# Side-chain substitutions in a minibinder against a DUF6378 protein

The binder covers a mostly helical surface of a DUF6378 domain-containing protein from Hyphomicrobiales, where aliphatic and aromatic side chains lie alongside charged residues and loops.

Target sequence: MNEPMRAQILRQGIALTCGSRDEEYGPPAINLACAGELKRVIRKYTGREIGPAEQEALDMVLTKVARLVTGQPKPDTYVDGATYFAIAGEVALSSQ

Starting 81-residue minibinder: MSEEERREYGRRRARLFLILAAYLVQRGYITPEDLTEFVEDLAEILERAGSPEAARELREAVSGGETPEENFERLLRRLRS

In silico complex, binder last:
């Protein structure tokens, strides 16, 4: 009757993987490759001087825009992307 | 989907990448001289990911100026439209 938390987490992961994720974001091999390639391009230009928090916020932007490229455009994806852009700007200005 | 609808779809998807390019120029991580190469790198990724219309819109947004600075101004004008 009592299932370990690790098994509960794995069951939730299976449900997401088998159900909504591919429909919303596109197949993982395509979606995550897009996100990874975008991050490599960005790092080609930011790698010397960007702080780690700003880079992480930009990485989150790129994760969200990859979902728009390879999956279904949803309003909350645009909101999330815009939010991480704002966070990147706040972090950059705070580190001055 | 009509040709006009396809172009509008590409413009909407490309817009976020144009905003990203403007952010990076404003922050000083890329220069207007780098803009065409940066956008070409993005466009190739978009084509491989199945969005050739967005790739075309990106390339068009940063072309046609006589100087890199003019191309950046053209980018900014496209973002305002």
């Amino acid at each position: 009757m009592n299932e370990p938390m690790r098994a509960q987490i794995l069951r939730q992961g299976i449900a997401l993987t088998c159900g909504s994720r591919d429909e919303e974001y596109g197949p993982p091999a395509i979606n995550l490759a897009c996100a990874g390639e975008l991050k490599r391009v960005i790092r080609k230009y930011t790698g010397r001087e960007i702080g780690p928090a700003e880079q992480e916020a930009l990485d989150m932007v790129l994760t969200k825009v990859a979902r728009l490229v390879t999956g279904q455009p949803k309003p909350d994806t645009y909101v999330d992307g815009a939010t991480y852009f704002a966070i990147a700007g706040e972090v950059a200005l705070s580190s001055q | 989907m009509s040709e006009e609808e396809r172009r509008e779809y590409g413009r909407r998807r490309a817009r976020l990448f144009l905003i990203l390019a403007a952010y990076l120029v404003q922050r000083g991580y890329i220069t207007p001289e780098d803009l065409t190469e940066f956008v070409e790198d993005l466009a190739e990724i978009l084509e491989r990911a199945g969005s050739p219309e967005a790739a075309r819109e990106l390339r068009e947004a940063v072309s046609g100026g006589e100087t890199p600075e003019e191309n950046f101004e053209r980018l900014l004008r496209r973002l305002r439209s």

Nothing here is measured: the structures are predicted, and each effect on binding reflects how a model rates the interface. Each variant alters a binder residue in the incumbent, the best design so far, and is compared with that design.

## Phe17 to Trp

Problem: Phe17, in binder helix 1, rests against target Leu38, Val65 and Val69. How does tryptophan fare?

Solution: It is predicted to impair binding severely, and the starting design stays. The model cannot place the variant reliably; the larger ring probably overfills this site.

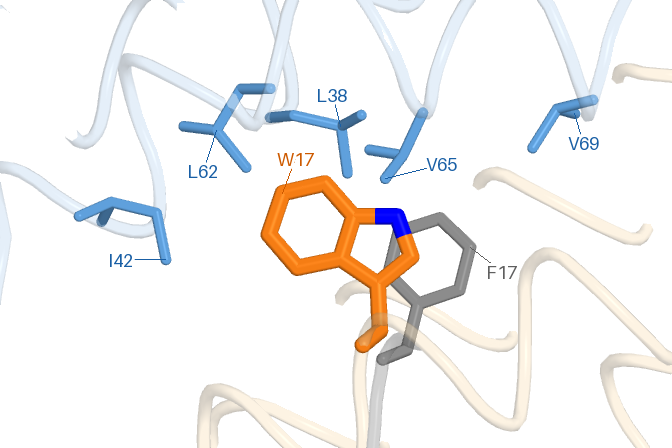
Phe17 (gray) to Trp (orange), overlaid on the incumbent's pose, with target Leu38, Val65 and Val69 (blue). Dashes in these pictures mark polar contacts in a single prediction; the description keeps to bonds found in a majority of the models.

## Ile45 to Arg

Problem: Ile45, in helix 2, touches target Cys34, Glu37, Leu38 and Val41. What does arginine do?

Solution: The substitution is computed to be highly unfavorable and is dropped. No dependable arrangement emerges. Burying a charge may cost more than pairing with target Glu37 could repay.

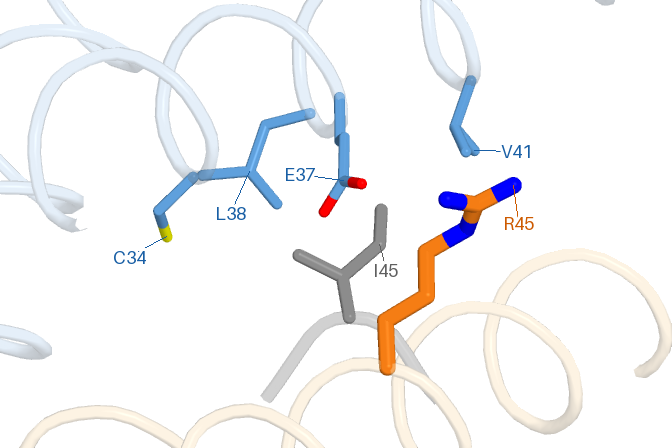
Ile45 to Arg, overlaid near target Cys34, Glu37, Leu38 and Val41.

## Arg13 to Ala

Problem: Arg13, in helix 1, hydrogen-bonds to the backbone of target Leu68 and Val69. What follows from shortening it to alanine?

Solution: Alanine is predicted to strengthen binding and is carried forward. It only grazes target Tyr78, but binder Tyr9 now meets target Pro73, and binder Arg12 meets target Tyr78. Removing the long side chain may let the helix settle closer.

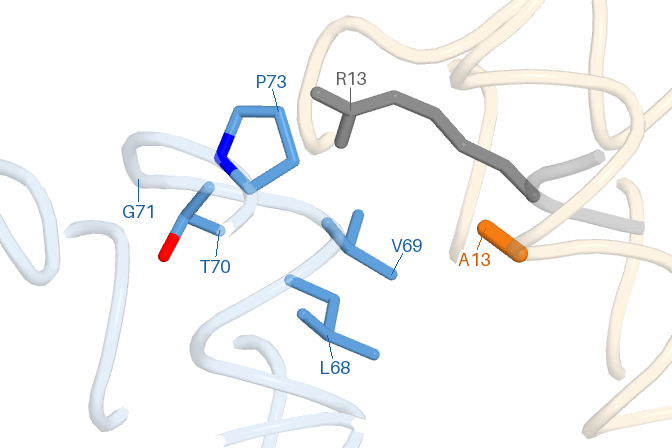
Arg13 to Ala, with target Leu68, Val69 and Pro73.

## Tyr29 to Phe

Problem: Loop residue Tyr29 contacts target Thr46, Ile50 and Glu54, hydrogen-bonding to the glutamate. How does phenylalanine compare?

Solution: It is inferior by the score, so tyrosine stays. The ring meets target Thr46, Glu49 and Ile50, while binder Asp34 loses target Tyr45. The missing hydroxyl bond is the likely cost.

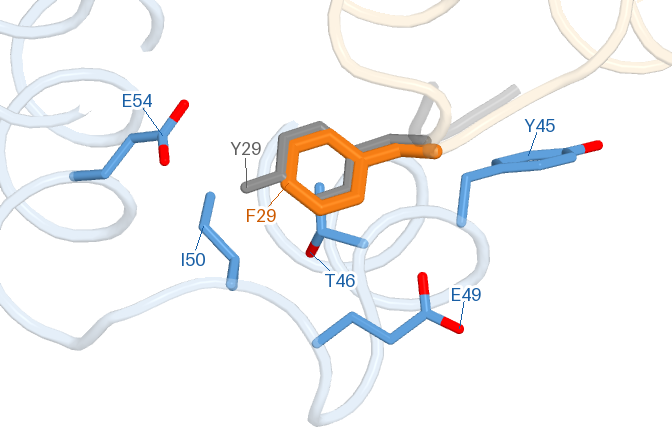
Tyr29 to Phe, with target Thr46, Ile50 and Glu54.

## Phe17 to Leu

Problem: What happens when leucine replaces Phe17 against target Leu38, Val65 and Val69?

Solution: Binding is predicted to improve, making this variant the incumbent. Leu17 retains only target Val65. Binder Tyr9 gains target Leu68, and binder Leu16 gains target Gly81 and Ala82. However, binder Leu20 leaves target Ile42 and Phe85, and binder Arg27 loses its salt bridge to target Glu54. A smaller side chain seems to let helix 1 reseat.

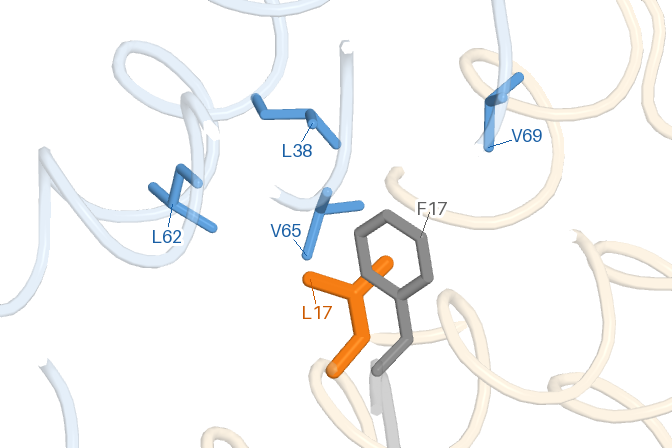
Phe17 to Leu, with target Leu38, Val65 and Val69.

## Met1 to Trp

Problem: Met1, at the binder's N-terminus, lies against target loop residues Gln72 and Pro73. What is tryptophan's effect?

Solution: It is predicted to weaken binding and is set aside. Trp1 keeps those partners and adds target Gly71, while binder Leu16 loses target Ala82. These contacts do not clearly explain the result.

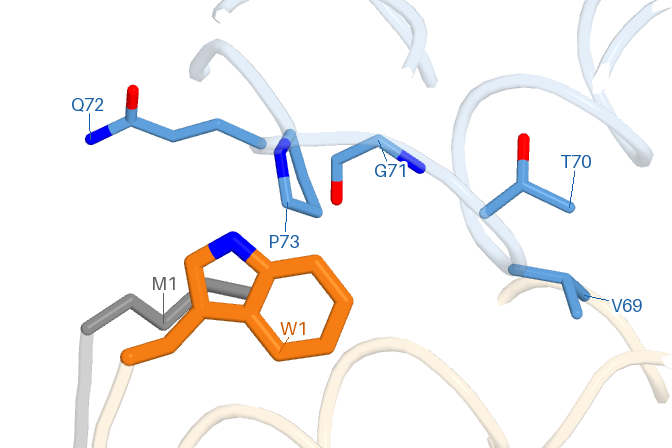
Met1 to Trp, with target Gly71, Gln72 and Pro73.

## Tyr9 to Met

Problem: Tyr9, in helix 1, leans on target Leu68 and Pro73. How does methionine rank?

Solution: The variant is about level by the score, and the incumbent stands. Met9 keeps the same partners, suggesting that a long, flexible chain can stand in for the ring.

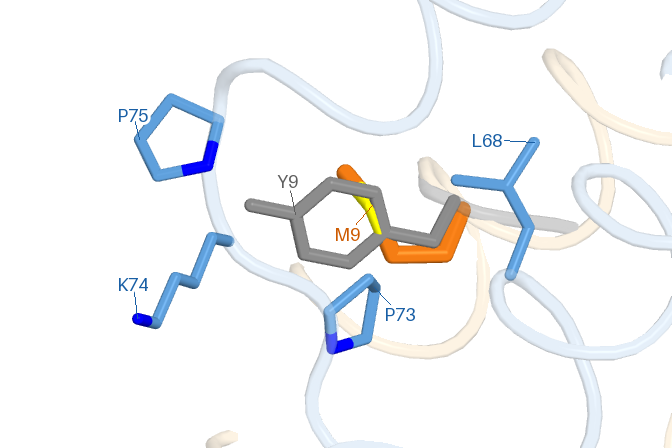
Tyr9 to Met, with target Leu68 and Pro73.

## Leu17 to Tyr

Problem: Leu17 touches target Val65. What does tyrosine do here?

Solution: It is far inferior by the score, so leucine remains. The binder's placement becomes uncertain. Given that tryptophan also fares badly and leucine outranks phenylalanine, space is probably tight, and burying a hydroxyl may add a penalty.

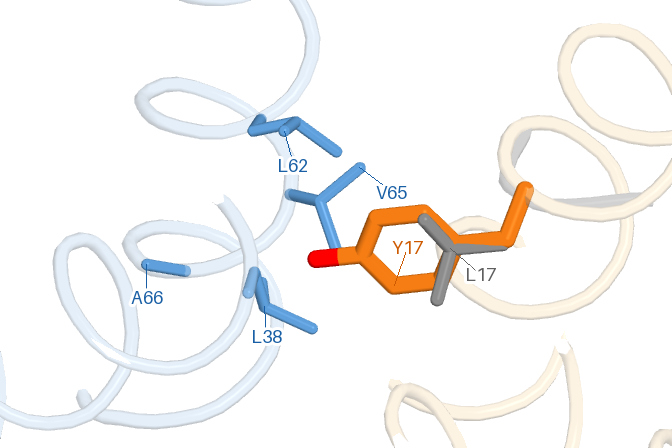
Leu17 to Tyr, overlaid near target Leu38, Leu62 and Val65.

## Phe38 to Glu

Problem: Phe38, in helix 2, sits among target Val41, Ile42 and Tyr45. How does glutamate fare?

Solution: Binding is predicted to weaken sharply, and phenylalanine is kept. The model finds no trustworthy complex, presumably because a carboxylate must shed water to enter this nonpolar patch.

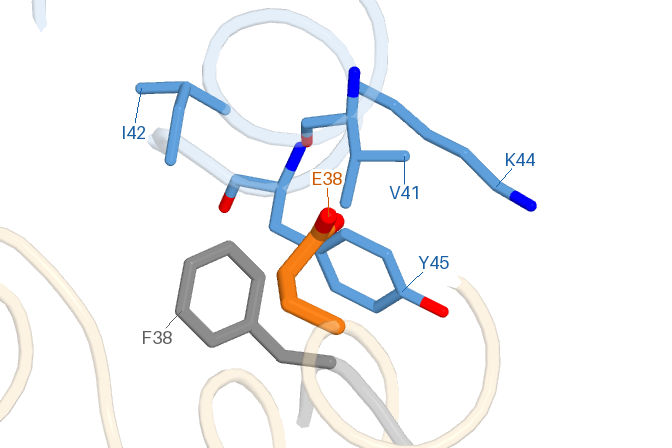
Phe38 to Glu, overlaid near target Val41, Ile42 and Tyr45.

## Asp34 to Leu

Problem: Asp34, in helix 2, contacts target Tyr45. What follows from substituting leucine?

Solution: The change is computed to be roughly neutral and is not adopted. Leu34 meets the same tyrosine, suggesting that this contact depends little on charge.

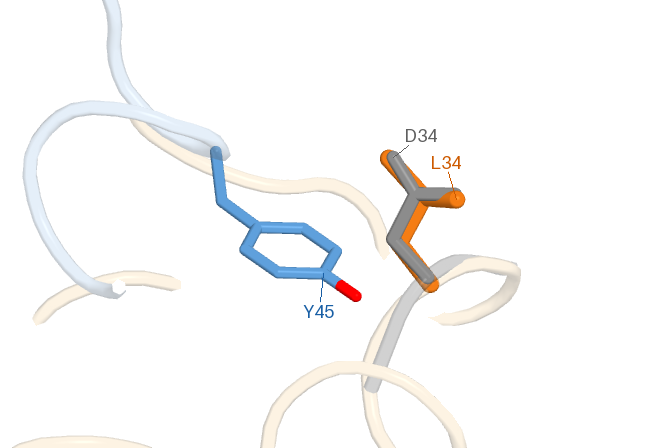
Asp34 to Leu, with target Tyr45.

## Leu24 to Gln

Problem: Leu24, in helix 1, rests on target Ile42. How does glutamine compare?

Solution: Predicted binding is essentially unchanged, and leucine stays. Gln24 merely brushes target Ile42, Ile50 and Leu58. Among other shifts, binder Leu20 regains target Ile42 and binder Arg27 again pairs with target Glu54, perhaps compensating.

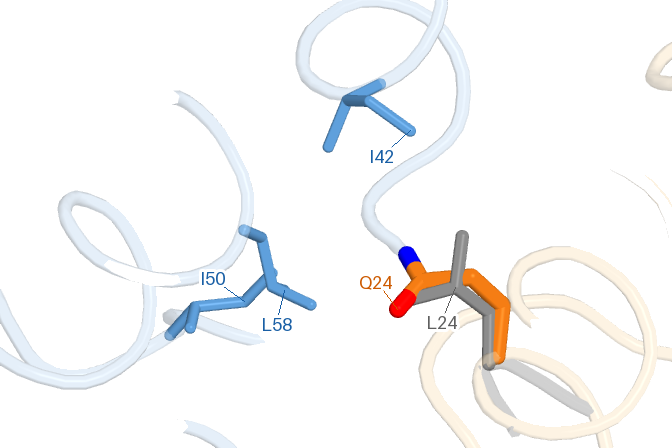
Leu24 to Gln, with target Ile42, Ile50 and Leu58.

## Ile45 to His

Problem: Ile45 now touches target Cys34, Glu37 and Leu38. What is histidine's effect?

Solution: It is predicted to impair binding greatly and is discarded. No reliable contacts can be assigned. Taken with arginine, this suggests that the patch prefers a compact, nonpolar side chain.

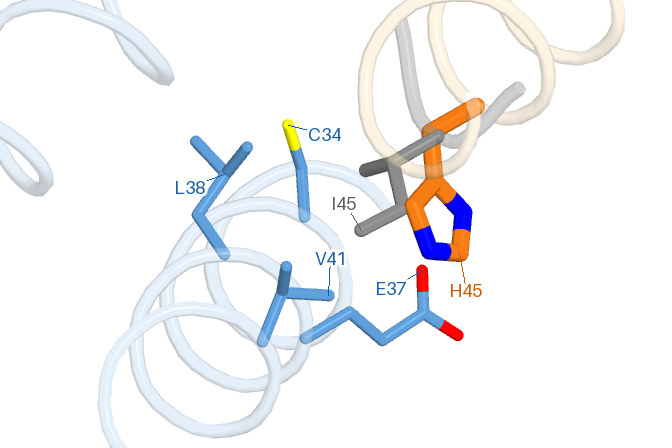
Ile45 to His, overlaid near target Cys34, Glu37 and Leu38.

## Phe38 to His

Problem: What happens when histidine replaces Phe38 against target Val41, Ile42 and Tyr45?

Solution: The substitution is computed to be strongly unfavorable, leaving the incumbent in place. The binding geometry is unresolved. A ring alone appears insufficient; like glutamate, histidine is probably too polar.

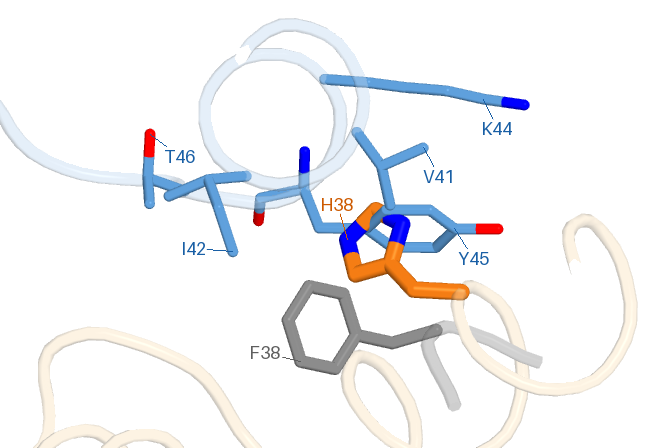
Phe38 to His, overlaid near target Val41, Ile42 and Tyr45.

## Arg12 to Met

Problem: Arg12, in helix 1, lies against target Tyr78. How does methionine rank?

Solution: This variant is superior by the score and becomes the incumbent. Met12 keeps the contact, and an uncharged chain may suit the ring better. Binder Tyr9, Leu24 and Tyr29 gain target Lys74, Thr46 and Glu49, respectively. Binder Arg27 leaves target Arg48, giving up a backbone hydrogen bond but possibly easing charge repulsion.

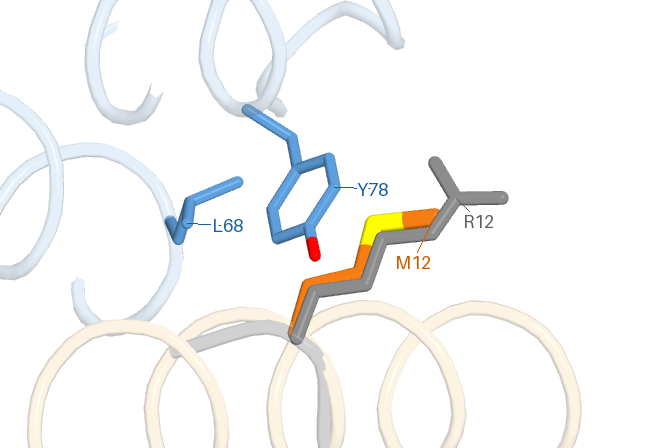
Arg12 to Met, with target Leu68 and Tyr78.

## Leu24 to Val

Problem: Leu24 now contacts target Ile42 and Thr46. What does valine do?

Solution: Valine is computed to be unfavorable and is dropped. It makes no consistent target contact, and binder Met1 and Asp34 lose target Pro73 and Tyr45, respectively. Since glutamine is tolerated in the previous incumbent, reach may matter more than hydrophobicity.

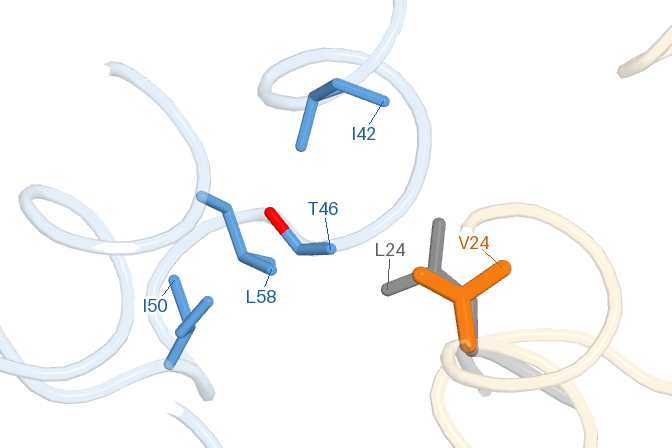
Leu24 to Val, with target Ile42 and Thr46.

## Tyr9 to Leu

Problem: Tyr9 now spans target Leu68, Pro73, Lys74 and Pro75, hydrogen-bonding to the Pro73 backbone. How does leucine fare?

Solution: It is predicted to weaken binding, so tyrosine remains. Leu9 touches only target Pro73, which binder Met1 loses. Methionine's earlier tie suggests that lost reach matters, although the hydrogen bond may also count in this incumbent.

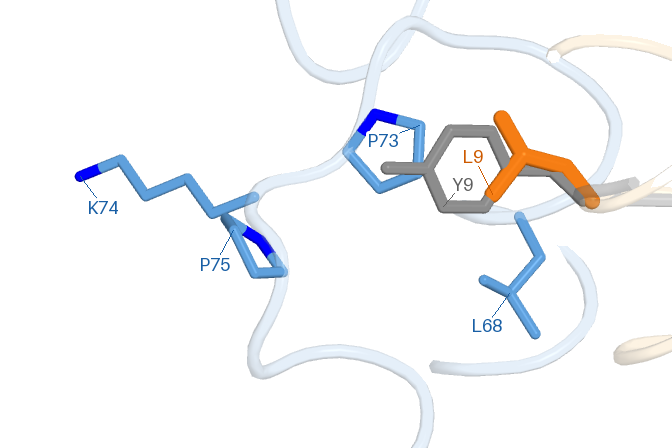
Tyr9 to Leu, with target Leu68, Pro73, Lys74 and Pro75.

## Tyr23 to Arg

Problem: Tyr23, in helix 1, hydrogen-bonds to target Glu54 and rests on target Leu58. How does arginine compare?

Solution: The variant is far inferior by the score and is rejected. The model cannot dock it with confidence. Arginine could in principle pair with the glutamate, but probably cannot reproduce the ring's packing.

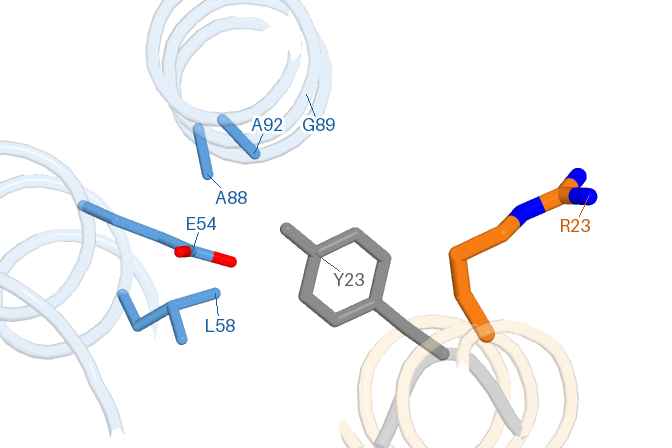
Tyr23 to Arg, overlaid near target Glu54 and Leu58.

## What this target wants

The best design combines Arg12 to Met, Arg13 to Ala and Phe17 to Leu, and is far superior to the start by the score.

Final sequence: MSEEERREYGRMAARLLLILAAYLVQRGYITPEDLTEFVEDLAEILERAGSPEAARELREAVSGGETPEENFERLLRRLRS

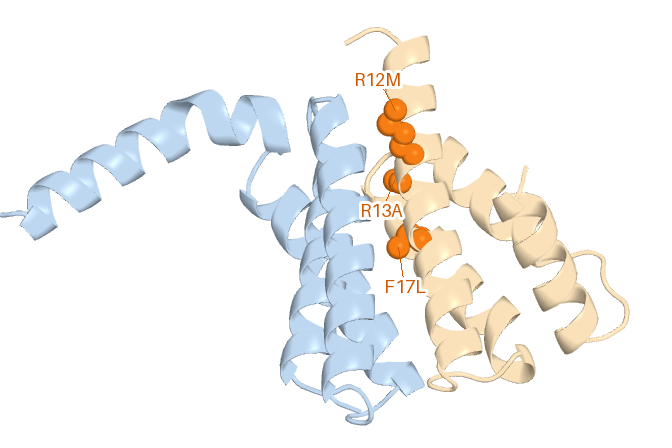
The final complex, with the target pale blue, the binder pale orange and side chains that differ from the start as orange spheres.

Along binder helix 1, the predictions favor nonpolar side chains of modest bulk: methionine at 12, alanine at 13 and leucine at 17, facing target Tyr78, Leu68 and Val65, respectively. Positions 9 and 24 appear to need reach. Tyrosines at 23 and 29 combine packing with hydrogen bonds to target Glu54.

On helix 2, the predictions favor hydrophobic Phe38 and Ile45 against the target helix running through Cys34 to Tyr45. Binder Leu16, Ile19 and Leu20 add packing from helix 1, and binder Asp41 and Arg48 form salt bridges with target Lys44 and Glu37, though no variant tests these positions.

Above all, the predictions favor keeping tryptophan and tyrosine out of binder position 17, charged or polar side chains out of 38 and 45, and arginine out of 23.